# Tuning a minibinder against phosphoribosyl-AMP cyclohydrolase

A loop tryptophan, accompanied by several phenylalanines and bordered by polar loops, marks this site on phosphoribosyl-AMP cyclohydrolase from Alphaproteobacteria. Every structure and outcome here is a computational prediction, not a laboratory measurement.

Target sequence: MNKKSNLRPITEEEVLSIQRDWADSIISIGKIFLNKGNYKLEAEKTLNKLYAFDISNVLFKPTFASQNQFRNNFKDALSYFIGGDIKEDNGFAIKPWSKIRFGENKIIISNDTAIAMGNYYFTSEQDKKNETKVEYTFGYIRDINGNLRINLHHSSIPHSGH

Starting 69-residue minibinder: QKSAIEKLLNPEYKERFLKYAREHLDEEKVEKIRELLEKMAGGNKEEQQRYFFELMMVAGVLLYEFVNQ

Backbone model:
């Protein structure tokens, strides 16, 4: 019965796997964009696969959302990743990125939920020699099939300590 | 060879990018780009990378197009 699979404890390996899937998906959207393919469909598939918009509330504050800071529904999150209805959005996924590397993280697992916090590092197609350090917090829950979905995502640039 | 940051630290290259930006973006975005380039020029390596990240967000794909011709 699917309820038993949804209650099983989340593992660290599952968290690392969805982090890799997230990174690969963002890079894929950008590659499809450069190849003049249907990157919008890829972004929609990414959100449907990795975020919990269809099954719960999702709390999302992405790094560069400043005026409409919170993107707590599918449409607003999509606009952040590829541009669209929200004026400030230039499409985070279509910069594009050549590499996204997750650093060490700390993970709190509470049965069928998890929270992870750490750094991820972005390498652009424009500047492949350098990485930009960014802070993340992700929250995860299980969907009906037992797969992890993101229900919390906060991302920020580290505070400049001058 | 040279990274995009190293290229944008060159004043001649920076001005060519600003000219390109003025042809495609509104004045508010162009002014923000100019400000970020000045901060990059005055920053250490970590600061340059952070301002470049912000520059990519303001310029969008325009920066990718310029760097790659």
């Amino acid at each position: 019965m699917n309820k038993k699979s949804n209650l099983r404890p989340i593992t660290e390996e599952e968290v690392l796997s969805i982090q890799r899937d997230w990174a690969d998906s963002i890079i894929s959207i950008g590659k499809i964009f450069l190849n003049k393919g249907n990157y919008k469909l890829e972004a929609e598939k990414t959100l449907n696969k990795l975020y919990a918009f269809d099954i719960s509330n999702v709390l999302f504050k992405p790094t560069f959302a400043s005026q409409n800071q919170f993107r707590n529904n599918f449409k607003d999150a999509l606009s952040y990743f590829i541009g669209g209805d929200i004026k400030e959005d230039n499409g985070f996924a279509i910069k594009p990125w050549s590499k996204i590397r997750f650093g060490e993280n700390k993970i709190i697992i509470s049965n069928d939920t998890a929270i992870a916090m750490g750094n991820y590092y972005f390498t652009s197609e424009q500047d492949k020699k350098n990485e930009t350090k960014v802070e993340y917090t992700f929250g995860y829950i299980r969907d009906i099939n037992g797969n992890l979905r993101i229900n919390l995502h906060h991302s920020s640039i580290p505070h400049s300590g001058h | 060879q040279k990274s995009a940051i190293e290229k944008l630290l060159n004043p001649e290259y920076k001005e060519r990018f600003l000219k390109y930006a003025r042809e495609h973006l509104d004045e508010e975005k162009v002014e923000k780009i100019r400000e970020l380039l000045e901060k990059m020029a005055g920053g250490n390596k970590e600061e340059q990378q952070r301002y470049f990240f912000e520059l990519m967000m303001v310029a969008g794909v325009l920066l990718y197009e310029f760097v790659n011709q």

The binder lays helix 4 across the target's Trp97, Phe64 and Phe92, while its N-terminus meets the target loop carrying Asp127 and Lys129. Each variant is made from, and compared with, the incumbent, the best design so far. Mutations always refer to the binder.

## 1. R50Q

Arg50, on binder helix 4, rests against target Ile157. With glutamine, the predicted effect is positive, and this variant becomes the incumbent. Gln50 keeps that contact, binder Gln49 gains a backbone hydrogen bond to target Thr132, and binder Phe53 reaches target Phe92. A shorter, neutral side chain may let the helix settle better.

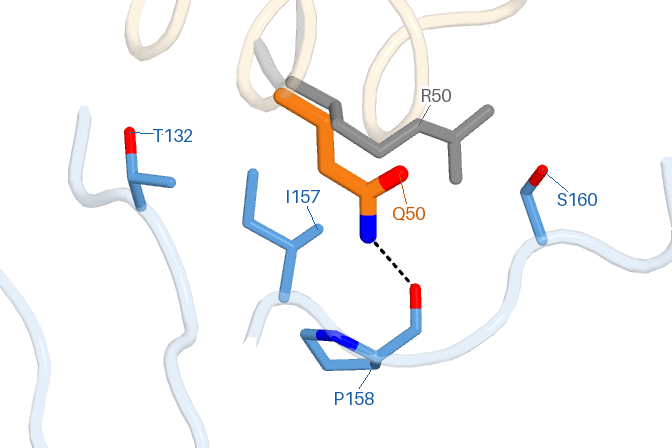
R50Q near target Thr132, Ile157 and Pro158, with the old side chain gray, the new one orange and target residues blue. These views use one predicted model apiece and draw its polar contacts as dashes; the description keeps to bonds found in a majority of the models.

## 2. A4Y

Ala4, in binder helix 1, sits against target Gln126 and Asp127. Tyrosine has a strongly negative predicted effect. The binder can no longer be placed with confidence, perhaps because a ring cannot fit so close to the loop.

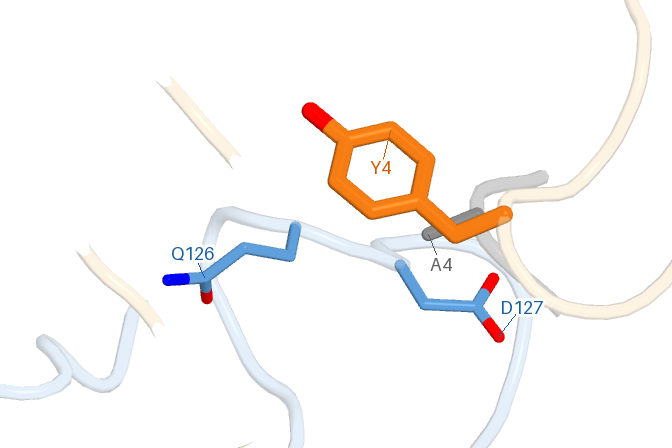
A4Y beside target Gln126 and Asp127.

## 3. G42K

Gly42, in binder helix 3, has no lasting contact with the target. The predicted effect of lysine is neutral, so the incumbent stays. Lysine finds no steady partner either, which probably explains the indifference.

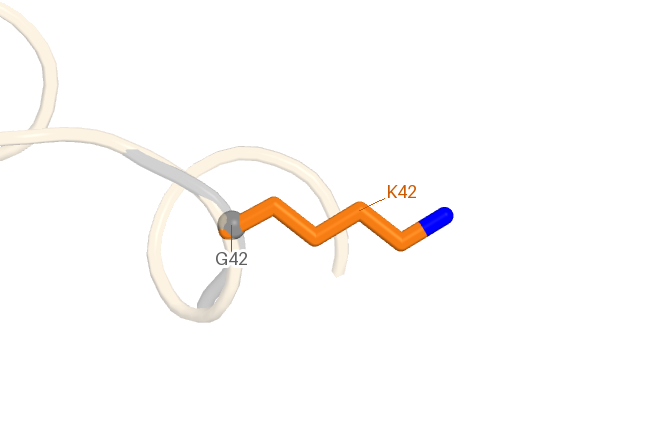
G42K, with no target residue near enough to draw.

## 4. Y64S

Binder Tyr64, late in helix 4, touches target Leu34, Pro96, Glu125 and Gln126. For serine, the predicted effect is strongly negative, and no reliable complex emerges. Serine is probably too short to bridge the surfaces that the ring spans.

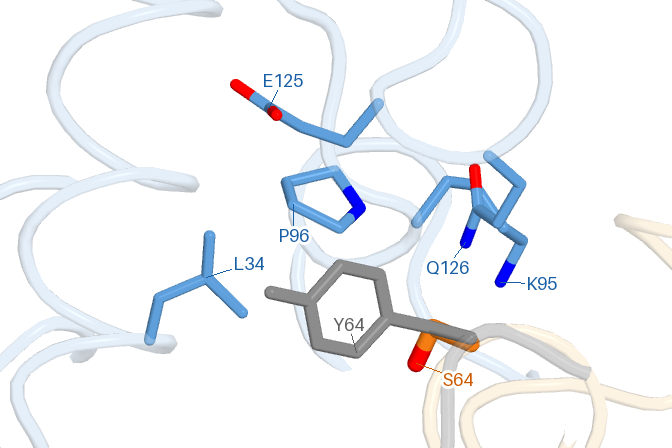
Y64S among target Leu34, Pro96, Glu125 and Gln126.

## 5. K29Y/Q49N/F52D

Binder Lys29, in helix 3, grazes target Asn90. On helix 4, Gln49 hydrogen-bonds to target Asn130 and Thr132, and Phe52 lies against target Asp127. The combined predicted effect is strongly negative, leaving the binder's placement uncertain. Repulsion between the new aspartate and target Asp127 is plausible, but the three mutations cannot be separated.

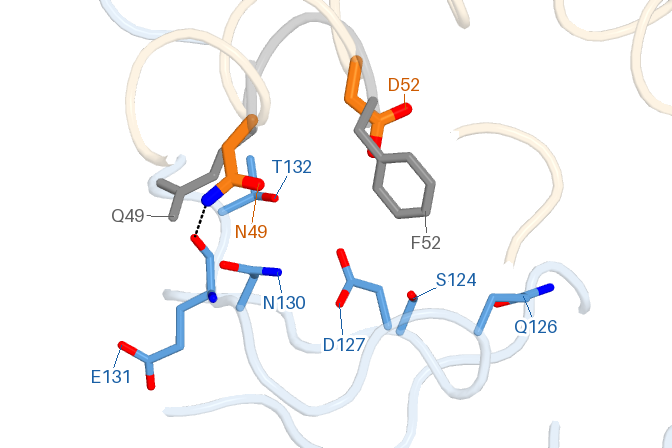
Q49N and F52D near target Asp127, Asn130 and Thr132.

## 6. V61I

Val61, on binder helix 4, contacts target Phe33. Isoleucine is predicted to make little difference and is not kept. It touches the same ring, while binder Ser3 gains a hydrogen bond to target Asn130. Either branched hydrophobic residue seems adequate here.

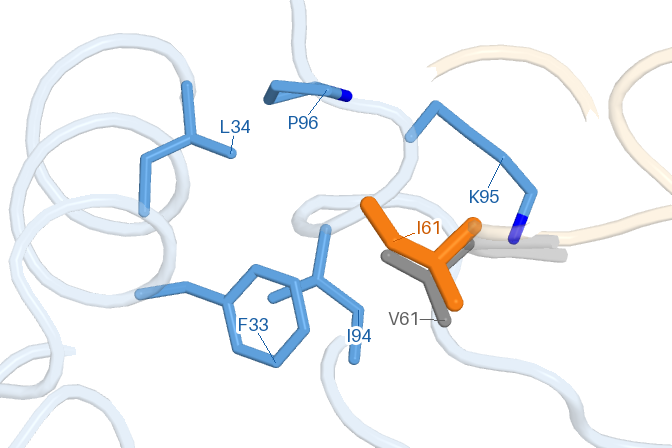
V61I near target Phe33, Leu34 and Ile94.

## 7. M56K

Met56, midway along binder helix 4, nestles against target Trp97 and Ser124. The predicted effect of lysine is strongly negative. No dependable binding arrangement remains, likely because a charged amine is costly to bury where methionine covers the tryptophan.

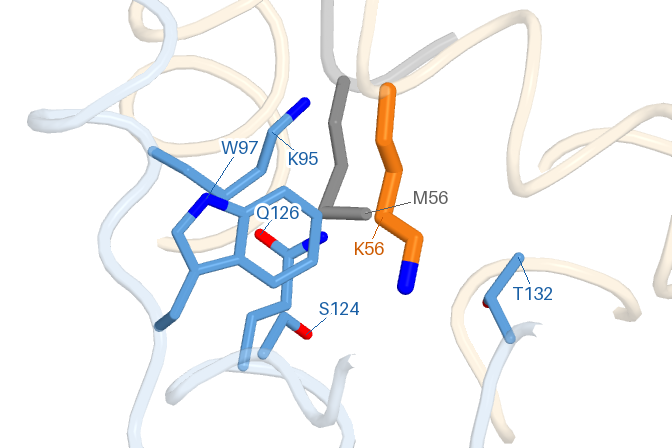
M56K beside target Lys95, Trp97 and Ser124.

## 8. E46D/G60D/V67L

These helix 4 residues make only glancing contacts: Glu46 with target Lys133, Gly60 with target Asn90 and Lys95, and Val67 with target Gln126. Together the mutations have a negative predicted effect and are dropped.

Asp60 meets target Asn90 and forms a salt bridge with Lys95, and Leu67 leans on target Gln126. However, Asp46 has no steady partner, and binder Gln49 loses its backbone bond to target Thr132. The added bulk may shift the helix, though no single mutation can be blamed.

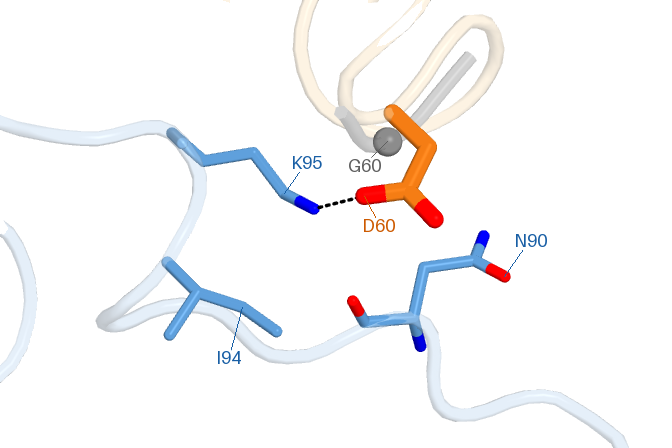
G60D near target Asn90, Ile94 and Lys95.

## 9. M57Y

Met57, on binder helix 4, touches target Phe64, Phe92 and Lys95 and makes a backbone hydrogen bond to Asn90. The predicted effect of tyrosine is strongly positive, and the incumbent now carries R50Q/M57Y.

Tyr57 contacts target Phe64, Tyr80, Asn90 and Phe92, hydrogen-bonds to the Asn90 backbone, and makes a backbone bond with Lys95. Elsewhere, binder Ser3 and Ala4 gain hydrogen bonds and Glu46 pairs with target Lys133, while the links from Gln49's side chain to target Asn130 and from Tyr64 to target Pro96 weaken. Better engagement of the target's Asn90 to Lys95 loop may underlie the gain.

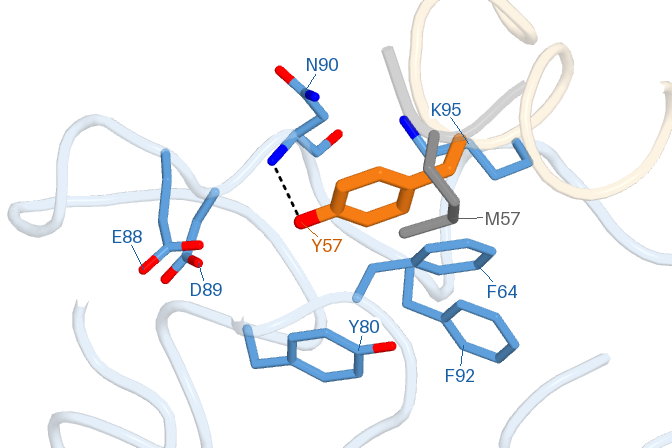
M57Y among target Phe64, Tyr80, Asn90, Phe92 and Lys95.

## 10. F52H

Binder Phe52 lies against target Asp127. Histidine gives a strongly negative predicted effect. It only brushes target Ser124 and Asp127, binder Ser3 loses contact with target Lys129, and the binder's Glu46 salt bridge disappears. A smaller, more polar ring seems to support this loop less well.

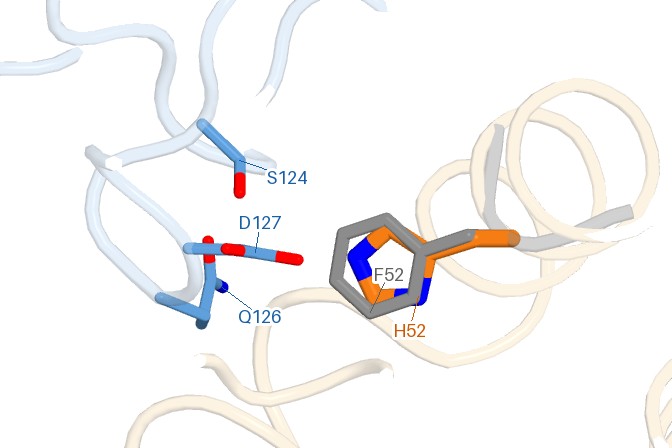
F52H beside target Ser124, Gln126 and Asp127.

## 11. F53D

Phe53, on binder helix 4, is surrounded by target Phe64, Phe92, Trp97, Phe122, Thr132, Val134 and Ile157. With aspartate, the predicted effect is strongly negative, and the binder has no convincing placement. The likely cause is that the mutation both empties a hydrophobic pocket and puts a charge into it.

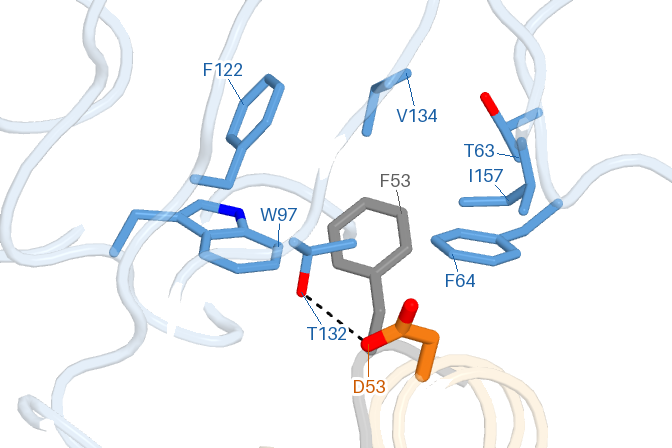
F53D among target Phe64, Trp97, Phe122, Val134 and Ile157.

## 12. Y57R

Binder Tyr57 sits among target Phe64, Tyr80 and Phe92 and bonds to Asn90 and Lys95. Arginine's predicted effect is strongly negative. The complex becomes uncertain, possibly because a positive charge is unwelcome beside target Lys95.

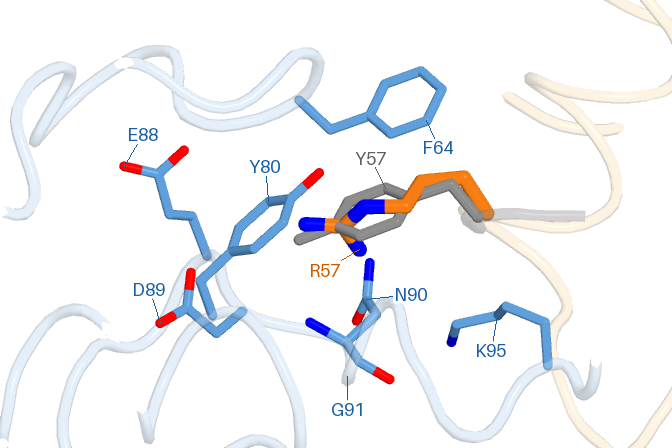
Y57R laid onto the earlier design's pose, near target Phe64, Tyr80, Asn90 and Lys95.

## 13. K2P/K45R/Y57R

Lys2, in the binder's N-terminal loop, grazes target Lys129, and Lys45, in helix 4, grazes target Asn130. Tyr57 holds its place by target Tyr80 and Asn90. The predicted effect is strongly negative, with no trustworthy placement. Y57R does this alone, so the other two mutations offer no evident rescue, and their own effects are unknown.

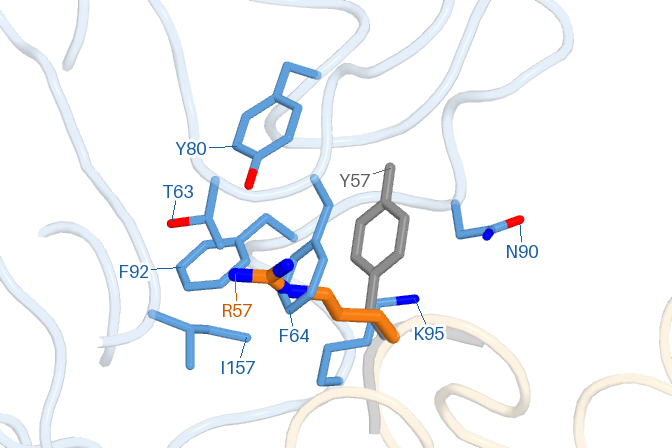
Y57R from this variant, overlaid on the earlier design's pose beside target Phe64, Phe92 and Lys95.

## 14. F52N/Y57W/L63Y

Along binder helix 4, Phe52 touches target Asp127, Tyr57 the target's aromatic cluster, and Leu63 target Gln126. Changing all three has a strongly negative predicted effect.

Asn52 has no stable contact. Trp57 keeps the aromatic neighbours and reaches target Asp89 but lacks the bond to Lys95, while Tyr63 still meets target Gln126. Binder Ser3 and Ile5 also lose contacts. Given F52H, losing Phe52 is a reasonable suspect, although the other mutations may contribute.

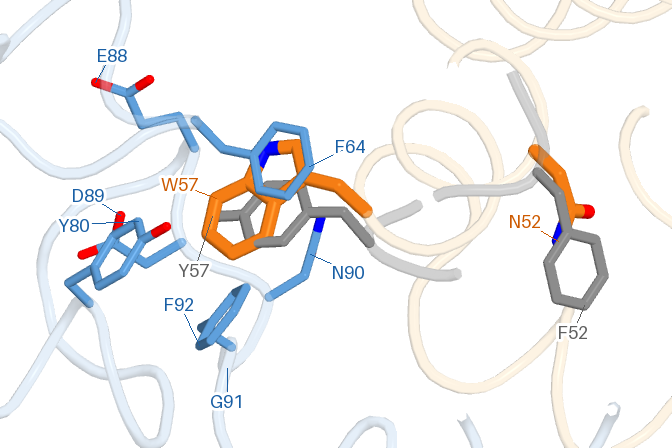
Y57W and F52N, with target Phe64, Tyr80, Asp89, Asn90 and Phe92.

## 15. A4R/Q49K/L63R

Binder Ala4 touches and hydrogen-bonds to target Asp127, Gln49 bonds to target Glu131 and Thr132, and Leu63 rests on target Gln126. The predicted effect of these three basic residues is strongly negative, and no reliable interface forms. Crowding at position 4 would agree with A4Y, but this variant does not isolate it.

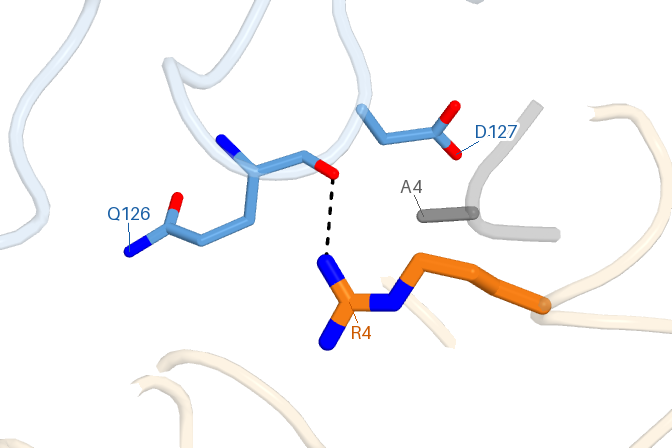
A4R beside target Gln126 and Asp127.

## 16. Y57D

Aspartate replaces binder Tyr57, the ring that contacts target Phe64, Tyr80, Asn90 and Phe92. The predicted effect is neutral, and the incumbent keeps tyrosine.

Asp57 still touches target Phe64, makes backbone hydrogen bonds with Asn90 and Lys95, and forms a salt bridge with Lys95. Binder Met56 also reaches that lysine, while Phe53 loses target Phe92 and Glu54 loses target Phe64. Charge pairing appears to compensate for lost ring packing, which also fits arginine's poor showing.

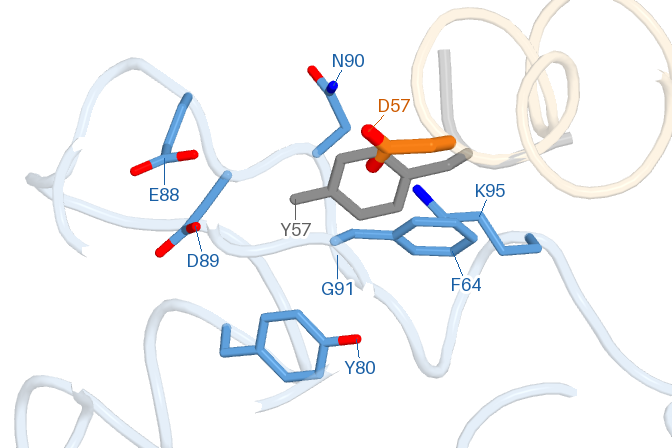
Y57D near target Phe64, Tyr80, Asn90 and Lys95.

## 17. Q1G/Q49K/L62V

The binder's N-terminal Gln1 makes a backbone hydrogen bond to target Lys129. On helix 4, Gln49 bonds to target Glu131 and Thr132, while Leu62 has no steady target contact. The predicted effect is positive, and all three mutations join the incumbent.

Gly1 keeps its backbone bond. Lys49 retains the bond to target Thr132 and trades Glu131 for contact with Asn130. Val62 stays off the interface, and binder Glu46 loses its salt bridge. These contacts do not explain the gain, and no one mutation can claim it.

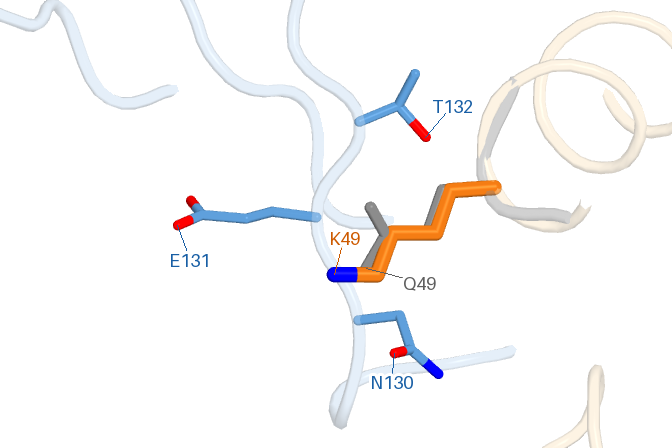
Q49K beside target Asn130, Glu131 and Thr132.

## 18. F52H

In the updated incumbent, binder Phe52 still rests on target Asp127. The predicted effect of histidine is strongly negative. His52 keeps that contact this time, but binder Ser3 loses target Lys129 and Asn130, and Ala4 loses its backbone bond to target Asp127, although Tyr64 regains target Pro96. Both F52H variants lose N-terminal contacts, suggesting that phenylalanine helps hold that segment against the target loop.

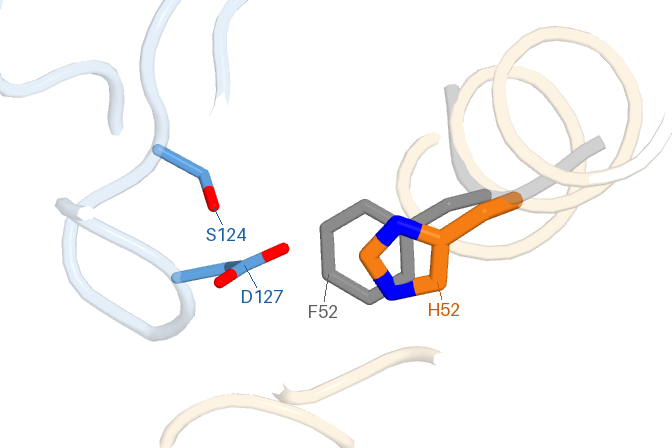
F52H near target Ser124 and Asp127.

## The final design and what the target wants

The best design is variant 17, which carries Q1G/Q49K/R50Q/M57Y/L62V. Relative to the start, the predicted effect is strongly positive, and the interface is modelled with confidence.

Final sequence: GKSAIEKLLNPEYKERFLKYAREHLDEEKVEKIRELLEKMAGGNKEEQKQYFFELMYVAGVVLYEFVNQ

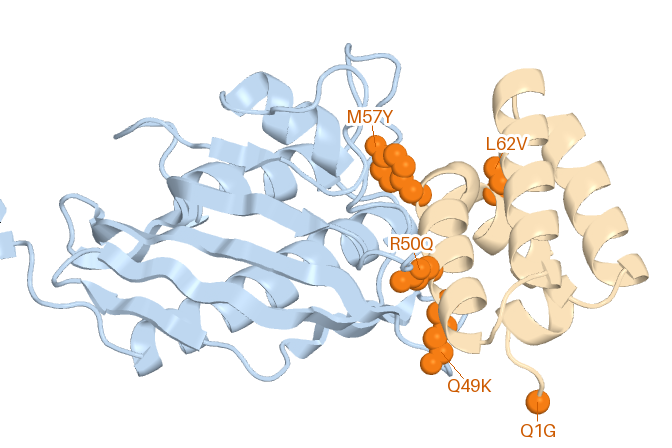
The final complex, with the target pale blue, the binder pale orange and side chains that differ from the start as orange spheres.

The predictions favor a helix with a large hydrophobic face. On the binder, Phe53 fills the pocket around target Trp97 and Phe122, Met56 covers that tryptophan, Phe52 supports the target's Asp127 loop, and Tyr64 spans target Leu34 and Gln126. Position 57 does best with tyrosine, which reaches the target's aromatic cluster, or aspartate, which pairs with target Lys95.

Around this core, the predictions prefer glutamine to arginine at binder position 50, accept valine or isoleucine at 61, and favor a small residue at 4, where the backbone approaches the target closely. They argue against charge at 53 or 56, arginine at 57, a polar replacement at 52 and a short side chain at 64. New contacts at the rim, even a salt bridge, do not by themselves imply stronger predicted binding.